# Designing a minibinder against a TIGR03943 family putative permease subunit

The target is a bacterial TIGR03943 family putative permease subunit.

Target sequence: KKSQYLKPDTSSYFSKSAYEKEMRTAADKYLSQDSIQITNENYMEVMEAIYDYPDEFEGKTIQFTGFVYNDPSHANSQFLFRFGIIHCIADSGVYGLLTKGNTRQYENNTWITAKGKLVNHYHKELKQNLPTLEIDSFTKVDKPENPYVYRAF

Starting binder sequence: MKKPRLYLVIERDPFGRIKRLILFEGEEAVDRFLRRLRESNRKKKRFVDDDGNEKTRKATVIDISEDQ

Structure prediction before any mutation:
């Protein structure tokens, strides 16, 4: 009974397993490191890897420069962000990590370089476990001359 | 004086994992991002699950603005 009938042509589509292999390949060089230096060039790739494999990144030391956003309504909602560009500057947004530490001593939009350990925490407002930078140390820095980071596709 | 509204966006990959947390200032910035995401879903790599169903990247938008 199985004869010719119309099926969606998905032969060119990327399978789940192919996608997962691509994600693993992109993350592997960072997963091999205990301490990861984040630069303007690798920022978006490292952030994606952390979100892709939060359990495997847990415990690693991360250092990066970004600006502080402390949510005034939720004491546990502290972030460190960079301006990022995915397609063009008109689509820019800010990309980064939740943090724990005394960043509330600074006003929002203050730039710091932070170093700390990645730990997964349940975030009540977002209702999920998320990678969070438990900050060991930070230093106030000037806004970078190039404040943007870029996503390579 | 009126402050811009702030939005936290959770971008998810086609299979439901969080890909990025993104902060946008202003509804117009979020609208542009969502339009670009839809276009990327149509024009870039396209994904399928084991049942043959197409899967796409998605975003959840959360208004986190407060009065000031």
């Amino acid at each position: 009974k199985k004869s010719q009938y119309l099926k969606p042509d998905t032969s060119s589509y990327f399978s789940k397993s192919a996608y997962e292999k691509e994600m693993r390949t992109a993350a592997d060089k960072y997963l091999s490191q205990d301490s990861i230096q984040i630069t303007n060039e690798n920022y978006m790739e490292v952030m994606e890897a952390i979100y892709d494999y939060p359990d495997e990144f847990e415990g690693k030391t991360i250092q990066f420069t970004g600006f502080v956003y402390n949510d005034p309504s939720h004491a546990n909602s502290q972030f460190l962000f960079r301006f990022g560009i995915i397609h063009c500057i008109a689509d820019s947004g800010v990309y980064g990590l939740l943090t724990k530490g005394n960043t509330r001593q600074y006003e929002n939009n203050t730039w710091i370089t932070a170093k700390g350990k990645l730990v997964n925490h349940y975030h009540k407002e977002l209702k999920q476990n998320l990678p969070t930078l438990e900050i060991d140390s930070f230093t106030k820095v000037d806004k970078p001359e190039n404040p943007y980071v870029y996503r390579a596709f | 004086m009126k402050k811009p509204r702030l939005y936290l966006v959770i971008e998810r990959d086609p299979f439901g994992r969080i890909k990025r947390l993104i902060l946008f200032e202003g509804e117009e910035a979020v609208d542009r991002f969502l339009r670009r995401l839809r276009e990327s879903n149509r024009k870039k790599k396209r994904f399928v699950d084991d049942d043959g169903n197409e899967k796409t990247r998605k975003a959840t938008v959360i208004d986190i603005s407060e009065d000031q």

All structures and effects described here come from comparing computed models, and none is measured.

## Round 1: Ile62 to Lys

The binder is modified by mutating Ile62 to Lys, and its predicted affinity holds steady. In the third strand, isoleucine only grazes target Leu126, whereas lysine hydrogen-bonds to the backbone of target Glu125. Elsewhere, binder Val48 loses contact with target Thr10. An exposed hydrogen bond competes with water, which may explain the lack of gain. The parent sequence, the best design so far, is unchanged.

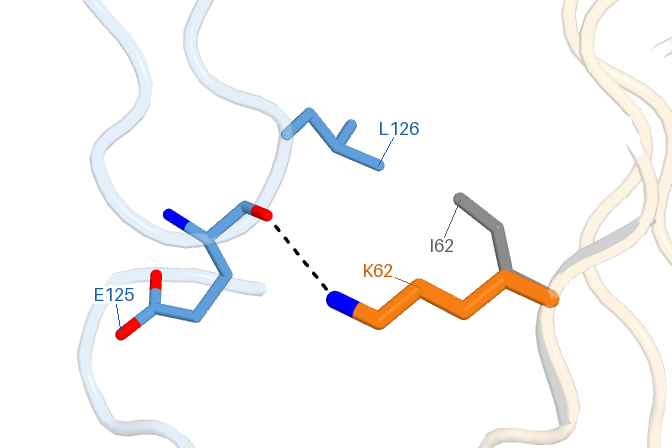
Ile62 to Lys, with the old side chain in gray, the new one in orange, and target Glu125 and Leu126 in blue. Each close-up shows one of several predicted models, with close polar atoms joined by dashes; a bond that most other predictions lack is treated as absent in the text.

## Round 2: Lys19 to Arg and Leu21 to Gln

The variant combining Lys19 to Arg and Leu21 to Gln comes out behind the parent sequence in predicted affinity. Both positions lie in the second strand. Lys19 forms a salt bridge with target Asp52, but arginine loses it and sits near the like-charged target Arg151. Leu21 rests against target Tyr51 and Leu130; glutamine hydrogen-bonds to Tyr51 but gives up Leu130. Either charge repulsion or poorer hydrophobic packing could be responsible, and neither mutation is kept.

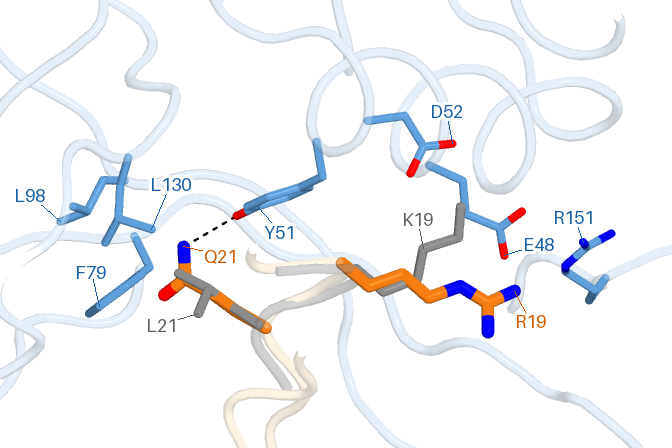
Lys19 to Arg and Leu21 to Gln, with target residues including Tyr51, Asp52, Leu130 and Arg151.

## Round 3: Ser40 to Glu and Lys45 to Arg

The expectation is that Ser40 to Glu and Lys45 to Arg together strengthen binding. Position 40, in the first helix, has no consistent contact with the target before or after. In the following loop, Arg45 preserves lysine's contact with target Phe14 and its salt bridge to target Glu22. Nearby, binder Val48 gains a backbone hydrogen bond with target Lys16 and loses touch with target Thr10. The loop may be better seated, but neither mutation can be credited alone. Both enter the parent sequence.

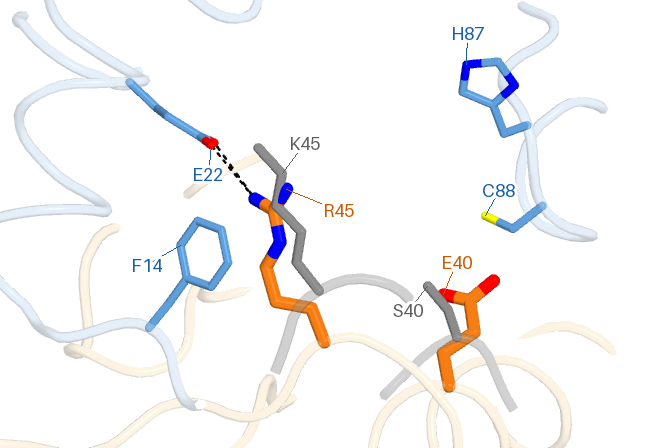
Ser40 to Glu and Lys45 to Arg, with target Phe14, Glu22, His87 and Cys88.

## Round 4: Arg45 to Tyr

With Arg45 changed to Tyr, the binder's predicted affinity falls. Arginine offers a hydrocarbon stem to target Phe14 and a positive tip to target Glu22, while tyrosine holds neither partner. Binder Glu54 also comes away from target Tyr13, suggesting that the disturbance spreads along the loop. Arg45 stays.

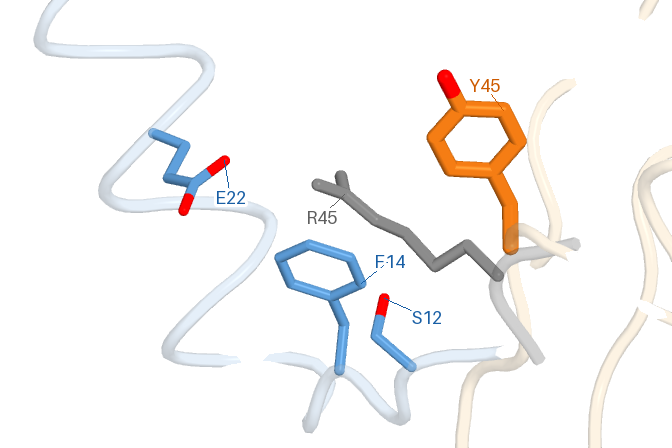
Arg45 to Tyr, with target Ser12, Phe14 and Glu22.

## Round 5: Phe15 to Pro and Phe33 to Tyr

Set against the parent sequence, the variant with Phe15 to Pro and Phe33 to Tyr comes out far behind in predicted affinity. Phe15, in the loop joining the first two strands, lies against target Lys16 and Tyr19. Phe33, in the first helix, has no regular target partner. The variant cannot be placed on the target reliably, so its contacts are unknown. Proline may distort the loop as well as removing its aromatic ring, but the tyrosine could also contribute. Both mutations are discarded.

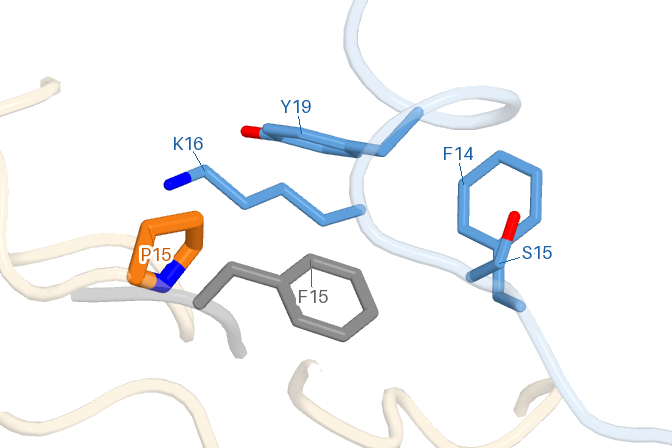
Phe15 to Pro, with target Phe14, Ser15, Lys16 and Tyr19.

## Round 6: Arg45 to Met and Asp50 to Glu

Arg45 to Met and Asp50 to Glu are together expected to weaken binding. Methionine keeps the contact with target Phe14 but has no charge to offer target Glu22. At loop position 50, both acids only brush target Lys16. The lost salt bridge is the likelier cause, although the pairing leaves this unproven. The parent sequence stands.

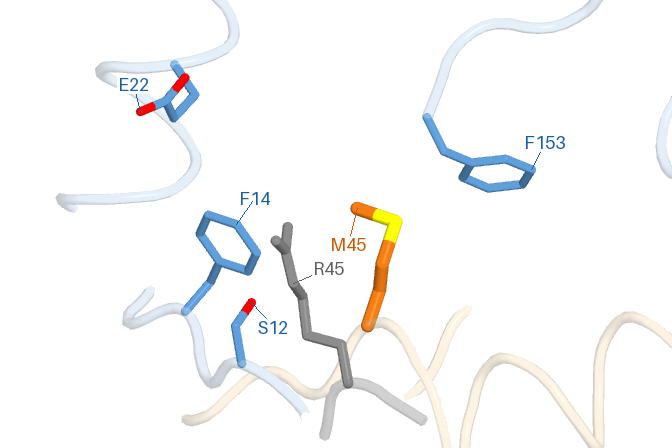
Arg45 to Met, with target Ser12, Phe14, Glu22 and Phe153.

## Round 7: Arg45 to Phe

Mutating Arg45 to Phe lowers the binder's computed affinity. The new ring meets target Phe153, leaving behind arginine's partners, target Phe14 and Glu22. An aromatic contact elsewhere apparently cannot replace that combination of packing and charge pairing, and arginine is retained.

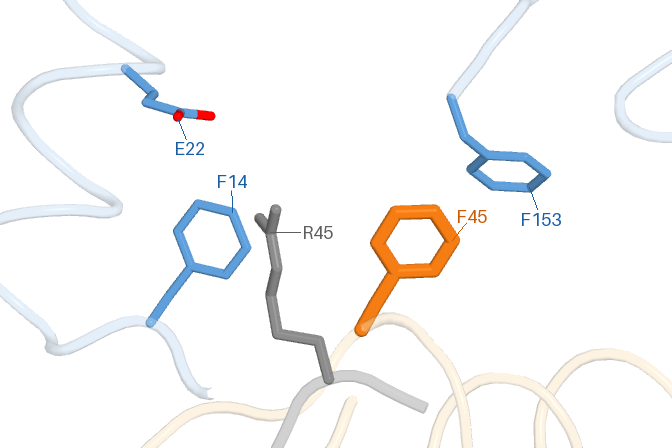
Arg45 to Phe, with target Phe14, Glu22 and Phe153.

## Round 8: Arg45 to Val

The predicted affinity of the Arg45 to Val variant comes out far behind that of the parent sequence. Short, branched valine engages neither target Phe14 nor Glu22, and binder Leu8 also loses target Phe79. Every uncharged replacement at position 45 forfeits the salt bridge, so the site appears to need both reach and positive charge. Valine is rejected.

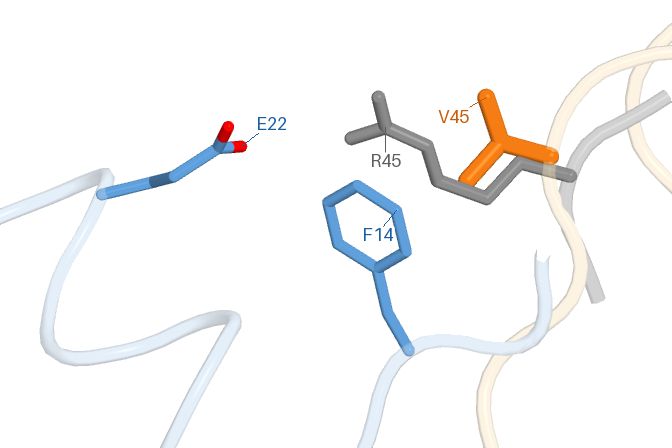
Arg45 to Val, with target Phe14 and Glu22.

## Round 9: Lys19 to Tyr

The expectation is that Lys19 to Tyr weakens binding greatly. The tyrosine leans against target Glu48 but cannot reproduce lysine's salt bridge to target Asp52. This single mutation points to the importance of that ion pair, and round 2 suggests that positive charge must also be correctly placed. Lys19 remains.

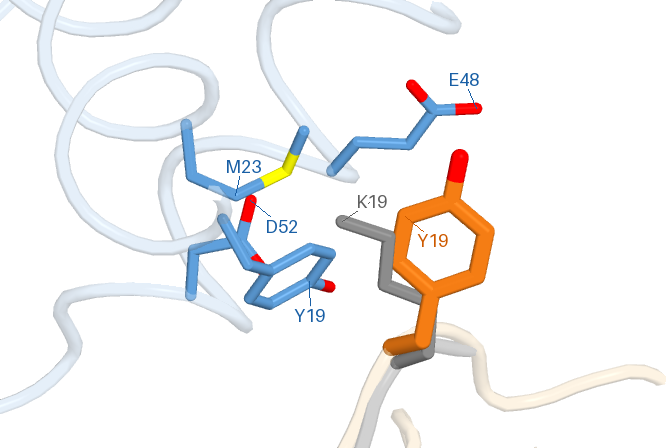
Binder Lys19 to Tyr, with target residues including Met23, Glu48 and Asp52.

## Round 10: Phe24 to Leu

The binder is modified by mutating Phe24 to Leu, and its modelled affinity stays about level. In the second strand, phenylalanine covers target Gly93. Leucine only skims target Ser92 and Gly93, and binder Ile22 loses its own contact with Gly93. This shallow packing seems to contribute little. The parent sequence keeps Phe24.

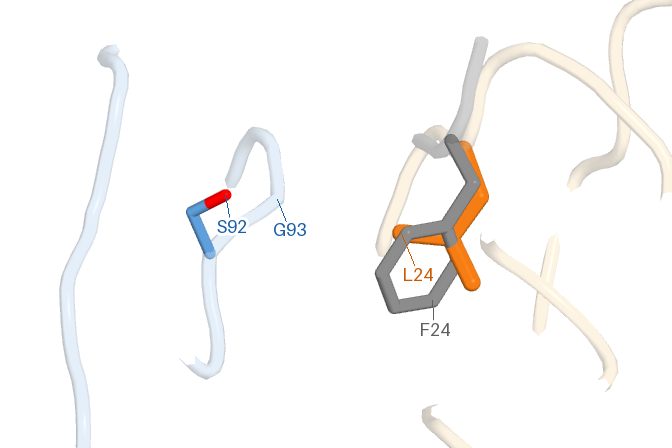
Phe24 to Leu, with target Ser92 and Gly93.

## Round 11: Ile10 to Leu

The Ile10 to Leu variant comes out ahead of the parent sequence in predicted affinity. In the first strand, isoleucine scarcely reaches target Leu126, whereas leucine settles against it. The neighbouring strand also gains contacts: binder Leu21 forms a backbone hydrogen bond with target Gly96, and binder Arg20 packs against target Glu48. Moving the side chain's branch one carbon outward probably improves the fit and helps both strands seat. Leu10 is carried forward.

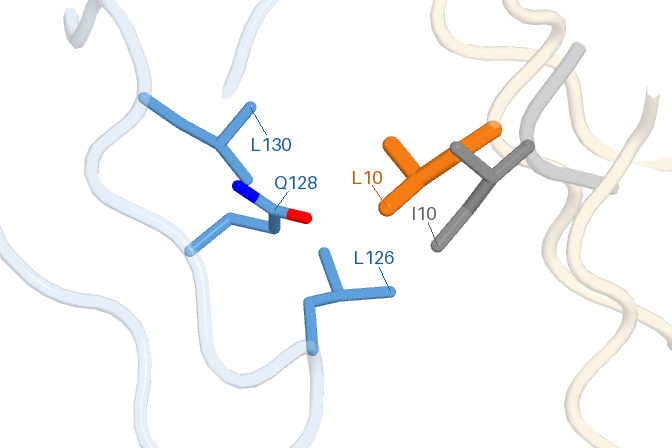
Ile10 to Leu, with target Leu126, Gln128 and Leu130.

## Round 12: Phe15 to Met

Phe15 to Met is expected to weaken binding. Methionine retains phenylalanine's partners, target Lys16 and Tyr19, and adds target Glu20, while binder Phe47 gains contact with Lys16. However, binder Leu10 loses target Leu126, and binder Val48 loses its backbone hydrogen bond to Lys16. The rigid ring may position the surrounding structure better than a flexible chain can. Phe15 is retained.

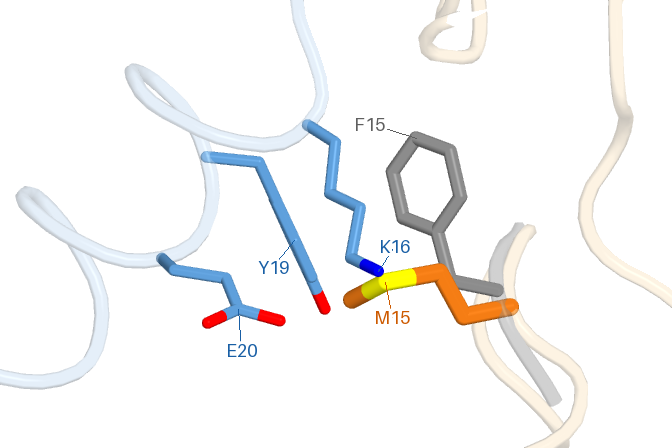
Phe15 to Met, with target Lys16, Tyr19 and Glu20.

## Round 13: Glu54 to Asp and Ser65 to Ala

When the loop mutations Glu54 to Asp and Ser65 to Ala are introduced, predicted affinity falls. Glu54 lies against target Tyr13, a contact that the shorter aspartate loses. Ser65 just grazes target Ser73, while alanine hydrogen-bonds to it through the backbone; meanwhile, binder Glu66 leaves target Pro72. The lost packing may outweigh the new bond, but the two mutations cannot be separated. Neither is adopted.

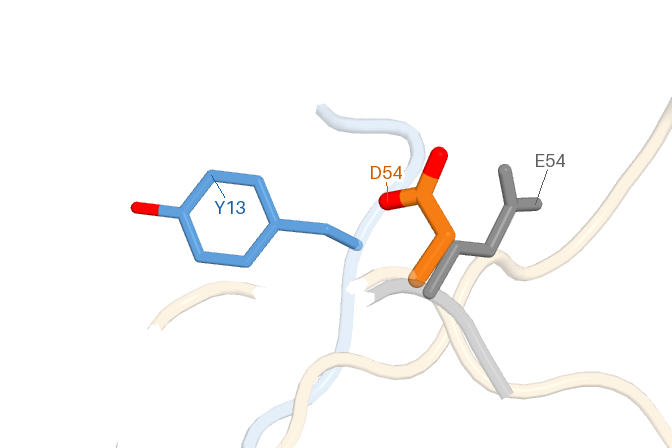
Glu54 to Asp, with target Tyr13.

## Round 14: Leu23 to Arg

Compared with the parent sequence, the Leu23 to Arg variant comes out ahead in computed affinity. Like leucine, arginine nestles against target Tyr69, Phe81 and Val94 and keeps the second strand's backbone hydrogen bond with Val94. Binder Phe24 gains contact with target Ser92. These small changes do not clearly explain the gain, though arginine's long stem and flat, charged tip can suit an aromatic surface. Arg23 joins the parent sequence.

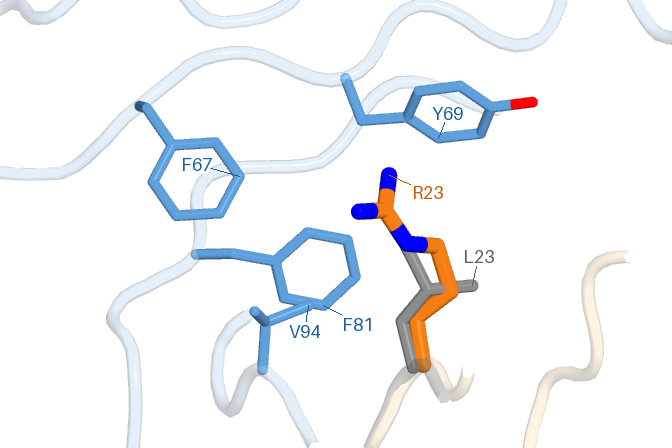
Leu23 to Arg, with target Phe67, Tyr69, Phe81 and Val94.

## Round 15: Arg36 to Tyr

The expectation is that Arg36 to Tyr leaves binding essentially unchanged. From the first helix, Arg36 touches target Ile86 and forms a salt bridge with target Asp91. Tyrosine instead rests against target His87, and binder Glu40 loses the hydrogen bond it makes to His87 in the current parent sequence. The new packing may offset these losses, so this salt bridge appears replaceable. With no gain, Arg36 stays.

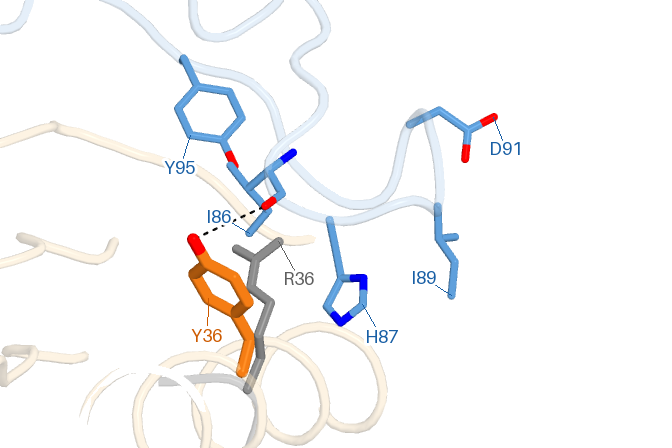
Arg36 to Tyr, with target residues including Ile86, His87 and Asp91.

## Round 16: Leu10 to Asp

Changing Leu10 to Asp makes the binder's predicted affinity fall sharply. Leucine fits against target Leu126 and Gln128, but aspartate keeps neither contact. The binder shifts on the target, and its Leu8 loses target Phe79 and Leu126. A carboxylate is costly to strip of water, which probably makes it incompatible with this hydrophobic patch. The mutation is discarded.

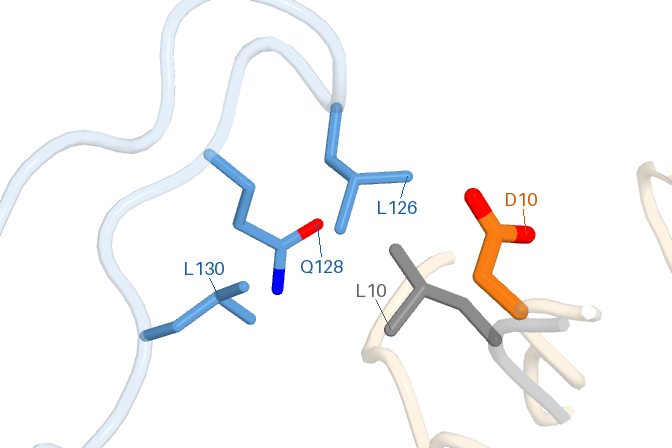
Leu10 to Asp, with target Leu126, Gln128 and Leu130.

## Round 17: Arg12 to Lys and Leu21 to Phe

The variant with Arg12 to Lys and Leu21 to Phe trails the parent sequence by a wide margin in predicted affinity. In the first strand, Arg12 hydrogen-bonds to target Gln128, which lysine hardly reaches. Phe21 keeps leucine's contacts with target Tyr51 and Phe79 and adds target Phe81 and Leu126, but loses target Leu97 and the backbone hydrogen bond to target Gly96. The larger ring may push the strand out of place, though either mutation could cause the drop. Neither is kept.

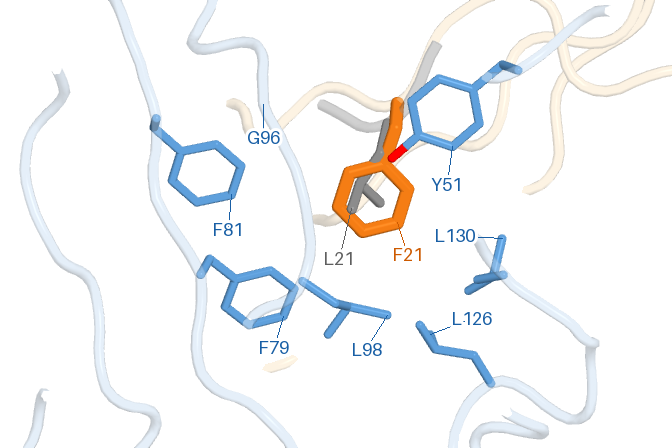
Leu21 to Phe, with target residues including Tyr51, Phe79, Phe81, Gly96 and Leu126.

## Round 18: Phe24 to Met

Phe24 to Met is expected to leave binding much as it is. Phenylalanine now lies over target Ser92 and Gly93, whereas methionine only brushes Gly93. Binder Arg46 also loses its hydrogen bond to target Tyr13. As with leucine in round 10, the ring seems dispensable, but the parent sequence is unchanged.

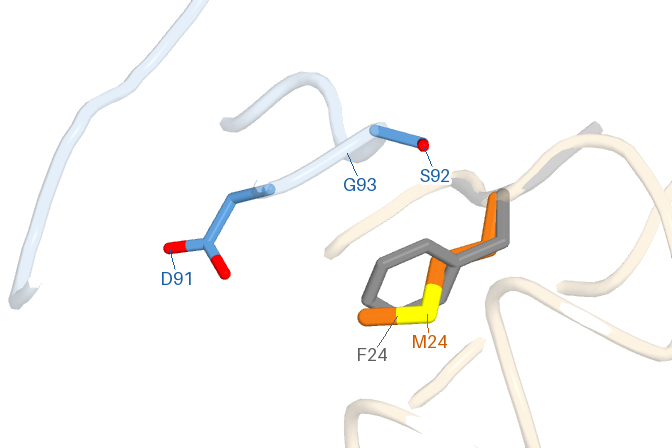
Phe24 to Met, with target Asp91, Ser92 and Gly93.

## Round 19: Ile64 to Val

The binder is modified by mutating Ile64 to Val, and its predicted affinity holds steady. In the loop after the third strand, isoleucine lightly touches target Tyr69 and Asp71, and valine only Asp71. Binder Leu10 gains target Leu130, while binder Ile62 loses target Leu126. Trimming such a peripheral side chain seems to matter little, and Ile64 stays.

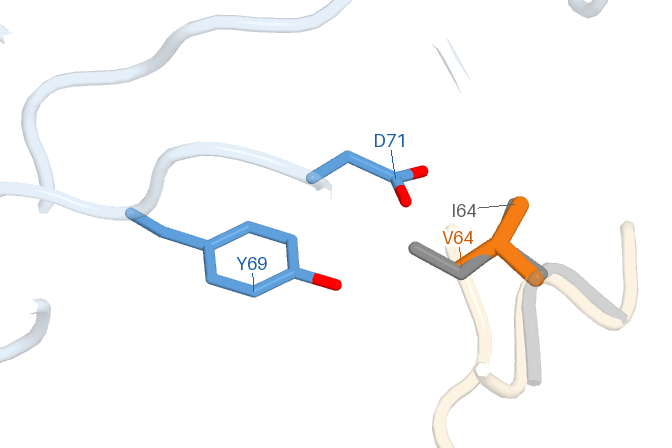
Ile64 to Val, with target Tyr69 and Asp71.

## The final design and what the target favors

The best design is the parent sequence from round 14, carrying Ile10 to Leu, Leu23 to Arg, Ser40 to Glu and Lys45 to Arg. Its interface is modelled with confidence, and it is predicted to bind far better than the starting design.

Final binder sequence: MKKPRLYLVLERDPFGRIKRLIRFEGEEAVDRFLRRLREENRKKRRFVDDDGNEKTRKATVIDISEDQ

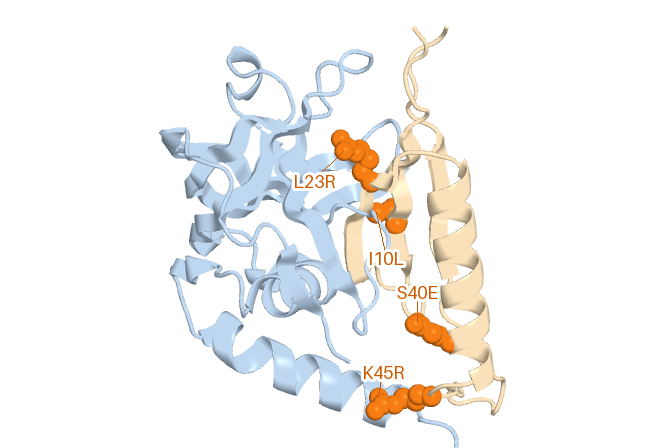
The whole final complex, with the target in pale blue, the binder in pale orange, and side chains that differ from the start as orange spheres.

The predictions favor a binder whose second strand hydrogen-bonds to the backbone of target Val94 and Gly96, supported by well-fitting hydrophobic side chains. Leucine suits binder position 10, against target Leu126, and position 21, beside target Tyr51 and Phe79, although the alternatives at 21 appear only in double mutants. Arginine is preferred to leucine at binder position 23, against target Tyr69 and Phe81, and phenylalanine is favored at 15, against target Lys16 and Tyr19.

The models also favor long, positive side chains at binder positions 19 and 45: lysine for target Asp52, and arginine for target Glu22 and Phe14. Binder Arg12 and Glu54 are worth keeping for target Gln128 and Tyr13, on less direct evidence. Binder positions 24, 36, 62 and 64 tolerate the substitutions tried.

The changes to avoid, by these predictions, are an acid at binder position 10, uncharged residues at 19 or 45, and extra side-chain contacts that come at the cost of backbone hydrogen bonds.